The target is the cell division protein ZapC from Gammaproteobacteria.

Target sequence: MGHPVLIKPSRDWQWNFCQDKNRLTLDMGSEMLFVSAFKKNELVNDAFMTQGFSIDHTEDFYLFVEKIEQQLEIPSDFIYQIALNALTAKAFYKPLMPKSWFFSIAAGVSSAQPGKVVHLQSAHETRHYVIVESNSSASTLLLIEREHQLDERKVLNQFDLIRVMNDRLMPIKIQQLAKESAA

Starting minibinder sequence: NEELRYELPDLLDDLGEALGLDEVFTERMASEFMRKAKGMNGEEMIKLAIEVMEKLVEEARRSQ

This is the structural model for those sequences.
Amino acid sequence: MGHPVLIKPSRDWQWNFCQDKNRLTLDMGSEMLFVSAFKKNELVNDAFMTQGFSIDHTEDFYLFVEKIEQQLEIPSDFIYQIALNALTAKAFYKPLMPKSWFFSIAAGVSSAQPGKVVHLQSAHETRHYVIVESNSSASTLLLIEREHQLDERKVLNQFDLIRVMNDRLMPIKIQQLAKESAA
Amino acid sequence: NEELRYELPDLLDDLGEALGLDEVFTERMASEFMRKAKGMNGEEMIKLAIEVMEKLVEEARRSQ
């Protein structure tokens, strides 16, 4: 699949930080506005300058859309929301330190890379994330689902970011069905 | 104090970042704090956190 891409990035798309919403936004023309999940205190200074949608942003959009579509059976509009939040995070989110203590140690993945969908298992539940950025040791991840309870007090909300050591990543292909009912 | 148990690992992470330490070393120290802090009261947790902070500063000096 992959022939129809309903949204085509344009150099006319414009990033703006919206003070009223306290959110970085992307004006996609034709009355379409993307409102990212990210607030002022989460973003690097460059995020506050009105600027165009770069070639790198375009490449990342297609990367995330293609990889998510291959891994998850979800509506296209949700794929676009995930992809846009992921590329926004890659471009403009402040660096994070790993917080792996919330998650069970796992076998990891053989190749952690942007766009790969993985599971993270807390003491409470297991949830899907997409990798936004990785190095040899750790990955920054975007929560796809509505929430993930990490421990007694900490809850991540949809599209929140967290960075973890790569030995917490659970591949969905290897674990695709066996552990999903674990409570 | 249970509140401290949840907040102190983040503070340790922030300190390691501010000191320019390697993220693997910093995460290991914060994780070790979480493991050792289980069952501690607030005074004991603060004392442990200070010991970890001293290790972070020592590591930063060694990297210079």
């Amino acid at each position: 699949m992959g022939h129809p891409v309903l949204i085509k990035p344009s150099r006319d798309w414009q990033w703006n930080f919206c003070q009223d919403k306290n959110r970085l936004t992307l004006d996609m023309g034709s009355e379409m506005l993307f409102v990212s999940a990210f607030k002022k205190n989460e973003l690097v200074n460059d995020a506050f300058m009105t600027q165009g949608f770069s070639i790198d942003h375009t490449e990342d959009f297609y990367l995330f859309v293609e990889k998510i579509e291959q891994q998850l059976e979800i509506p296209s509009d949700f794929i676009y929301q995930i992809a846009l939040n992921a590329l926004t995070a890659k471009a403009f989110y402040k660096p994070l330190m790993p917080k792996s203590w919330f998650f069970s140690i796992a076998a990891g993945v053989s190749s952690a890379q942007p766009g790969k969908v993985v599971h993270l298992q807390s003491a409470h539940e297991t949830r899907h994330y997409v990798i936004v950025e990785s190095n040899s040791s750790a990955s920054t991840l975007l929560l796809i689902e509505r929430e993930h309870q990490l421990d007694e007090r900490k809850v991540l909300n949809q599209f929140d970011l967290i960075r973890v050591m790569n030995d917490r990543l659970m591949p969905i292909k290897i674990q695709q069905l066996a552990k999903e009912s674990a409570a | 104090n249970e509140e401290l148990r949840y907040e102190l690992p983040d503070l340790l992470d922030d300190l390691g970042e501010a000191l320019g330490l390697d993220e693997v070393f910093t995460e290991r120290m914060a994780s070790e704090f979480m493991r050792k802090a289980k069952g501690m009261n607030g005074e004991e947790m603060i004392k442990l956190a200070i010991e970890v902070m001293e290790k972070l500063v020592e590591e930063a000096r060694r990297s210079q």

All structures and binding changes here are computed, not measured: a model predicts each interface and then assesses it.

## Mutant 1: D14→K

With D14→K in the binder's first helix, the modelled interface is about level with that of the parent, the best design so far. Neither aspartate nor lysine makes steady contact with ZapC here, which probably explains why reversing the charge matters so little. Elsewhere, binder Y6 gains contact with target F102 and a hydrogen bond to target D151, while binder E17 and E23 lose touch with target M97. The starting design remains the parent.

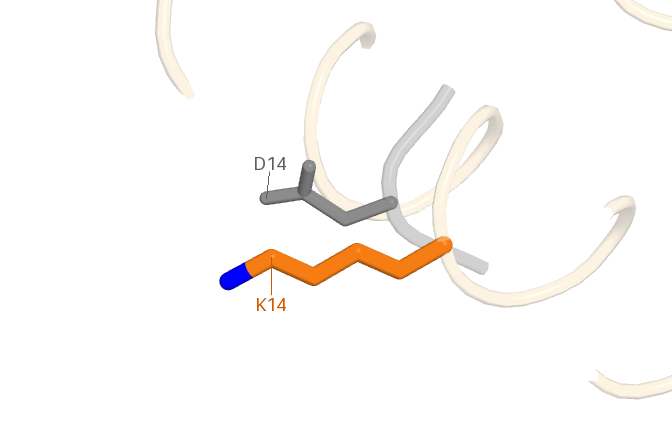
D14→K, with the old side chain in gray and the new one in orange; target residues are blue in close-ups, but none is near enough to appear here. Each close-up shows one of several predicted models, with close polar atoms joined by dashes; a bond that most other predictions lack is treated as absent in the text.

## Mutant 2: E23→I

The modelled interface deteriorates sharply with E23→I, in the binder's second helix. The parent's glutamate lies against target M97 and P98, hydrogen-bonds to N135 and forms a salt bridge with R163. Isoleucine offers hydrocarbon but neither polar interaction, a likely reason for the loss. The mutant cannot be placed reliably on ZapC, so its own contacts are unknown.

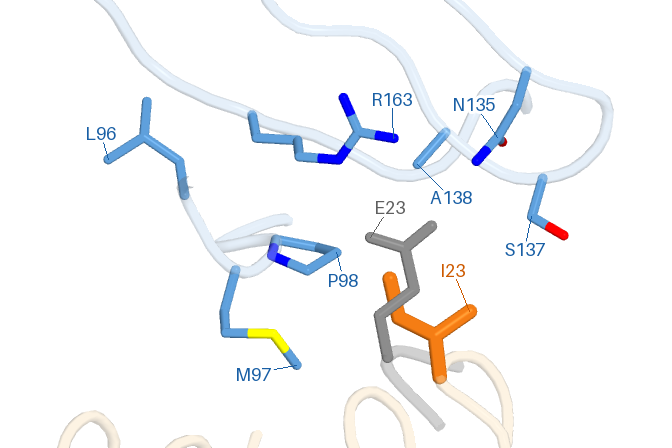
E23→I beside target M97, P98, N135 and R163.

## Mutant 3: E23→D

E23→D makes the modelled interface much worse. Aspartate keeps the negative charge but is one methylene shorter, and no dependable binding pose emerges. Charge alone is evidently insufficient: glutamate's length may be needed to carry the carboxylate past target M97 and P98 to N135 and R163.

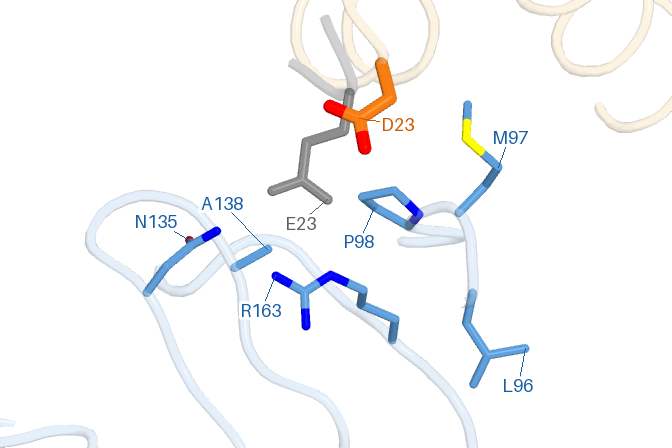
E23→D with target M97, P98, N135 and R163.

## Mutant 4: E23→Y

Under E23→Y, the modelled interface deteriorates badly. Tyrosine has reach and a hydroxyl that can hydrogen-bond, but it cannot replace the salt bridge to target R163. Its rigid ring may also fit poorly beside target M97 and P98, although the predicted complex is too uncertain to show this.

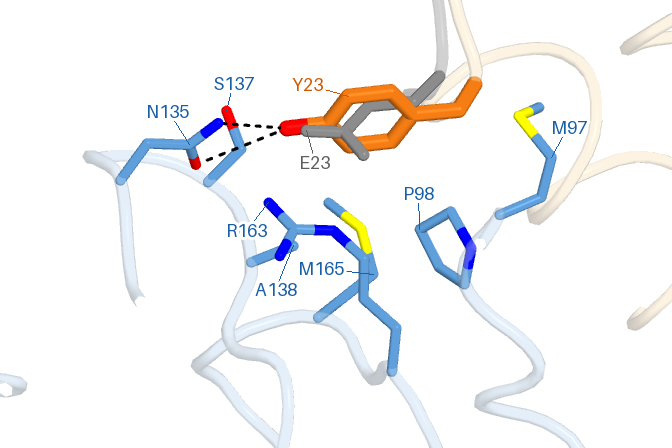
E23→Y among target M97, P98, N135, R163 and M165.

## Mutant 5: E27→Y

E27→Y, one helical turn further along the binder, brings a large deterioration in the modelled interface. The parent's glutamate nestles against target P98, S100 and M165 and hydrogen-bonds to both the side chain and the backbone of S100. A bulky aromatic ring is probably a poor substitute for a carboxylate in this spot, and the mutant has no trustworthy pose.

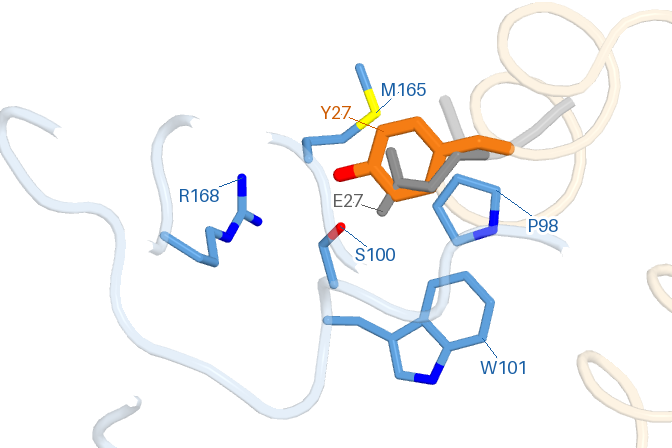
E27→Y near target P98, S100, W101 and M165.

## Mutant 6: E23→R

With E23→R, the modelled interface falls far below the parent's. The substitution puts a positive charge where the binder's glutamate pairs with target R163, so attraction plausibly turns into repulsion. How this mutant would sit on ZapC is unresolved.

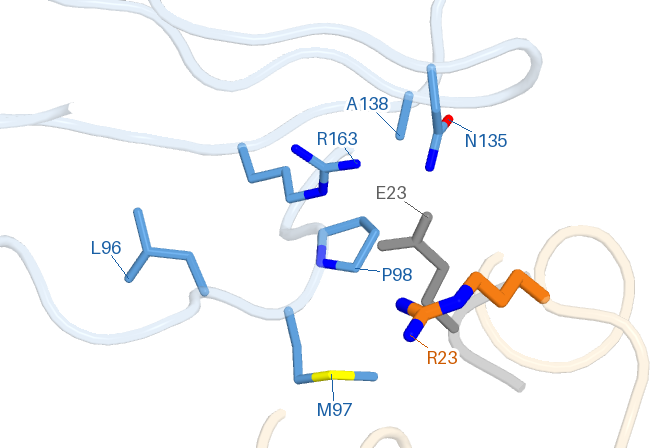
E23→R alongside target M97, P98, N135 and R163.

## Mutant 7: E27→T

The modelled interface deteriorates steeply with E27→T. Threonine's hydroxyl could in principle hydrogen-bond to target S100, but it is uncharged and sits on a short, β-branched side chain that is less favorable in a helix. It apparently cannot stand in for the carboxylate, and the prediction settles on no reliable arrangement.

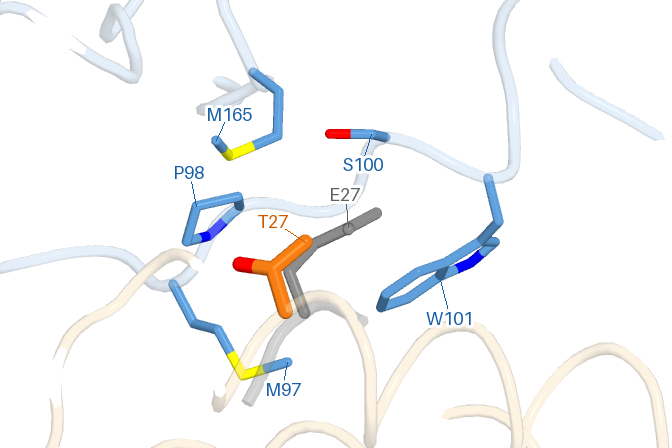
E27→T with target P98, S100, W101 and M165.

## Mutant 8: E23→M

E23→M leads to a far poorer modelled interface. Methionine is flexible, unbranched and close to glutamate in length, so it might be expected to preserve the contact with target M97 and P98. Yet the binder's placement becomes uncertain, suggesting that the polar links to target N135 and R163 are central to this position.

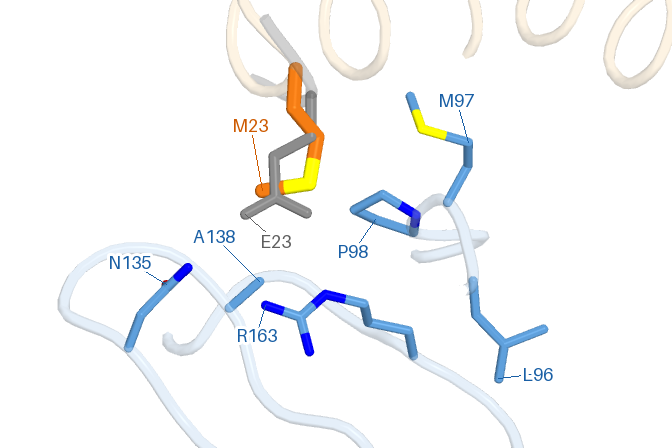
E23→M next to target M97, P98, N135 and R163.

## Mutant 9: E17→A

E17→A, in the binder's first helix, leaves the modelled interface essentially unchanged. Glutamate touches target M97, and alanine still does, so the outer part of the side chain and its charge seem dispensable. With no clear gain, the substitution is not carried forward.

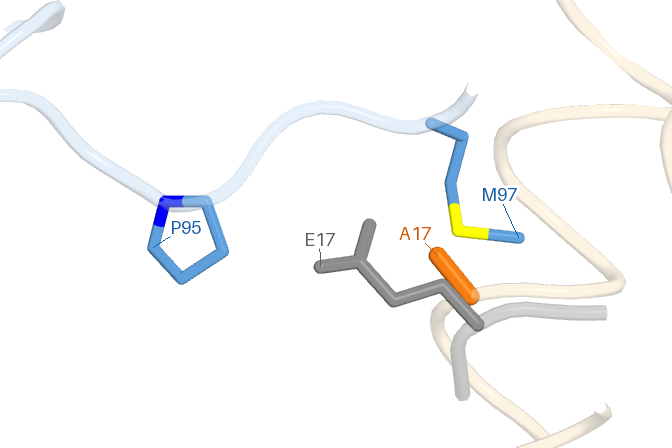
E17→A beside target P95 and M97.

## Mutant 10: E27→Q

A major deterioration of the modelled interface follows E27→Q. Glutamine is nearly the same size and shape as glutamate, but ends in a neutral amide. Even this small change leaves the binder without a credible pose, which points to the charged carboxylate, a strong hydrogen-bond acceptor, as the group that target S100 favors.

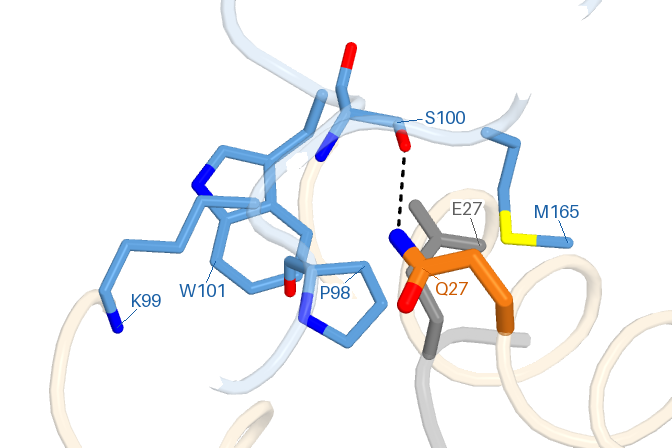
E27→Q near target P98, K99, S100 and M165.

## Mutant 11: E27→I

With E27→I, the modelled interface deteriorates greatly. Isoleucine might suit the nonpolar surfaces of target P98 and M165, but its side chain cannot accept the hydrogen bonds that glutamate takes from S100. That loss is the likely cause, though the complex is too poorly defined to confirm it.

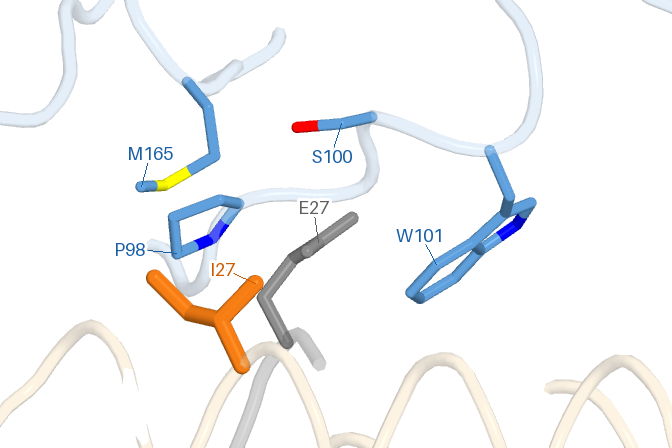
E27→I among target P98, S100, W101 and M165.

## Mutant 12: E27→R

E27→R leaves the modelled interface much weaker than the parent's. Arginine is long and positive, and its guanidinium donates hydrogen bonds, so it is presumably mismatched with the backbone NH of target S100, itself a donor. No convincing pose is found.

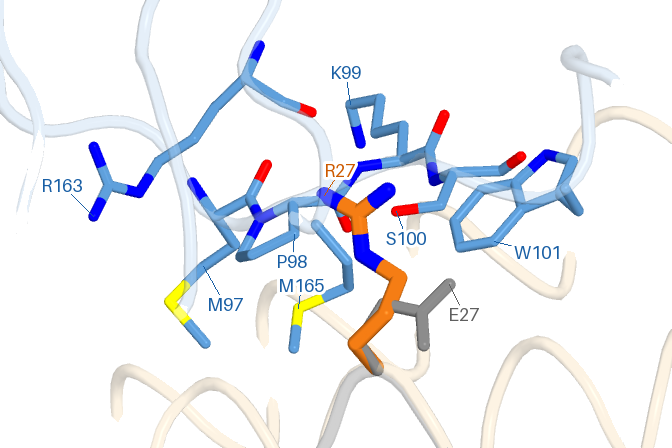
E27→R laid onto the parent's pose, with target P98, K99, S100, R163 and M165.

## Mutant 13: E27→L

The modelled interface suffers heavily with E27→L, and the binder's position is again uncertain. Leucine suits a helix better than isoleucine or threonine does, so β-branching alone is unlikely to explain their results. All lack the carboxylate that engages target S100 in the parent.

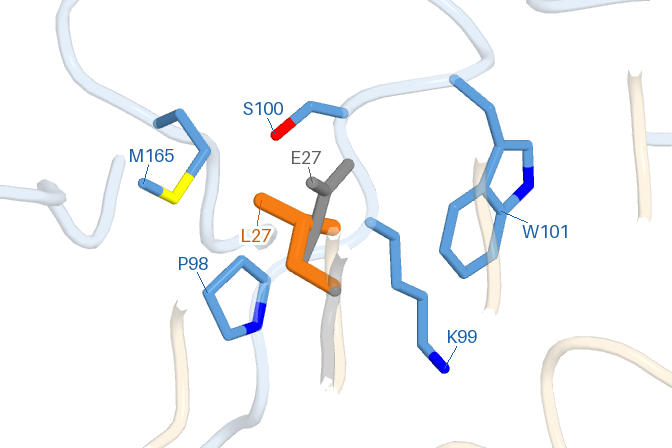
E27→L superimposed on the parent's pose, near target P98, S100, W101 and M165.

## Mutant 14: E23→L

E23→L causes the modelled interface to deteriorate severely. Like isoleucine and methionine, leucine offers a nonpolar surface to target M97 and P98 but no partner for N135 or R163, and it yields no reliable complex. The parent is still the starting design.

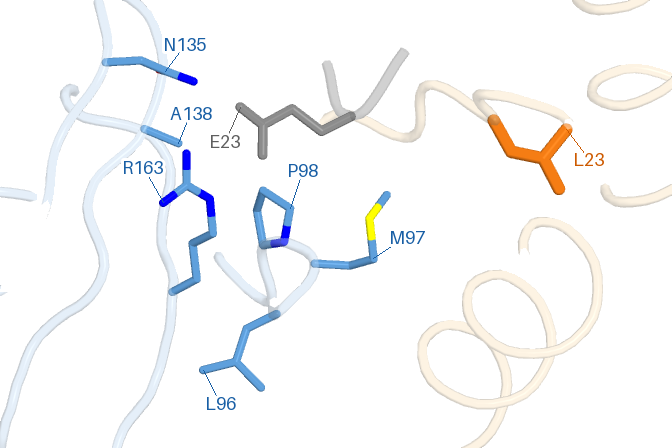
E23→L placed on the parent's pose, with target M97, P98, N135 and R163.

## Mutant 15: D10→E

With D10→E in the binder's first helix, the modelled interface improves. Aspartate makes only a salt bridge to target K99. Glutamate keeps it, adds one to target K154, and rests against K99 and W101; binder Y6 also gains contact with target E152. The extra methylene probably lets the side chain reach more of the target without giving up its charge. This mutant becomes the parent.

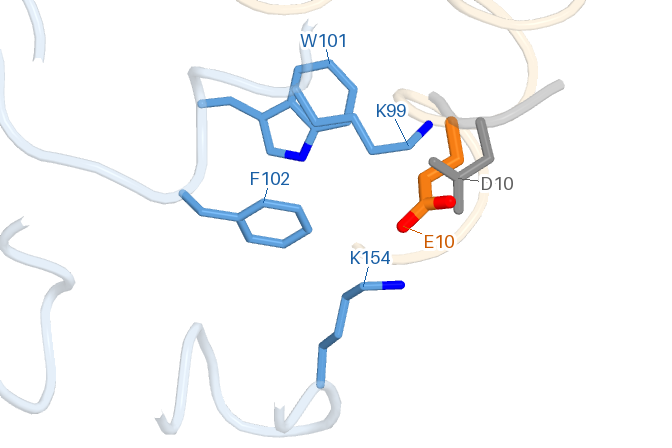
D10→E with target K99, W101, F102 and K154.

## Mutant 16: E27→D

E27→D, made on the parent carrying E10, improves the modelled interface by a large margin. In that parent, binder E27 touches target P98, S100 and M165 and hydrogen-bonds to the S100 side chain, but lacks the backbone bond seen in the starting design. Aspartate keeps these contacts and restores the backbone bond.

The shorter, less flexible side chain may hold the carboxylate in a better position against target S100. Since the starting glutamate has the same partners, however, contacts alone do not explain the size of the gain. The substitution is kept.

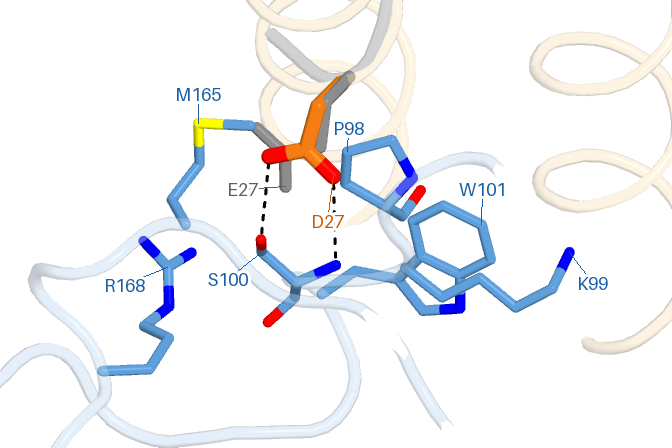
E27→D beside target P98, S100, W101 and M165.

## What ZapC wants from a binder

The best design combines D10→E and E27→D, and its confidently modelled interface is far better than the starting one.

Final sequence: NEELRYELPELLDDLGEALGLDEVFTDRMASEFMRKAKGMNGEEMIKLAIEVMEKLVEEARRSQ

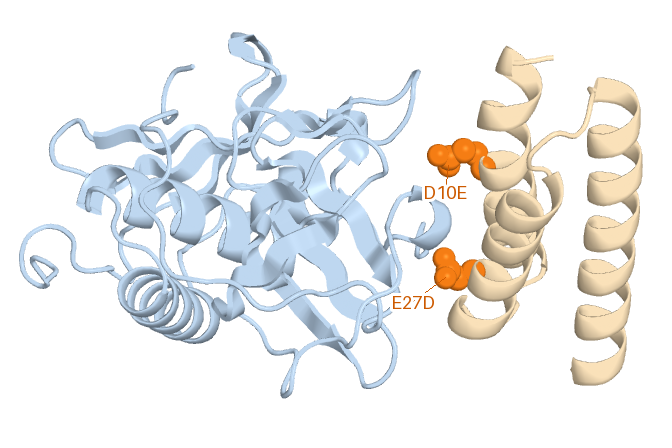
The final complex, with ZapC in pale blue, the binder in pale orange and the substituted side chains, E10 and D27, as orange spheres.

The predictions favor acidic side chains of the right length at three binder positions. Position 23 needs glutamate, reaching target N135 and R163. Position 27 needs a carboxylate for target S100, with aspartate preferred when tested alongside E10. Position 10 does better with glutamate, which pairs with target K99 and touches W101; its bridge to K154 does not persist in the final design.

Around these, binder P9, D13, A30 and M34 meet target W101, and D13 also pairs with K99. Binder V24 touches target M165, T26 touches M97, and Y6 lies along the D151–R153 loop. These binder residues are untested by substitution, whereas positions 14 and 17 tolerate lysine and alanine, respectively.

The models argue against neutral or positive residues at 23 and 27, even similarly sized ones, and against treating aspartate and glutamate as interchangeable: the same shortening that helps at 27 is predicted to be very costly at 23.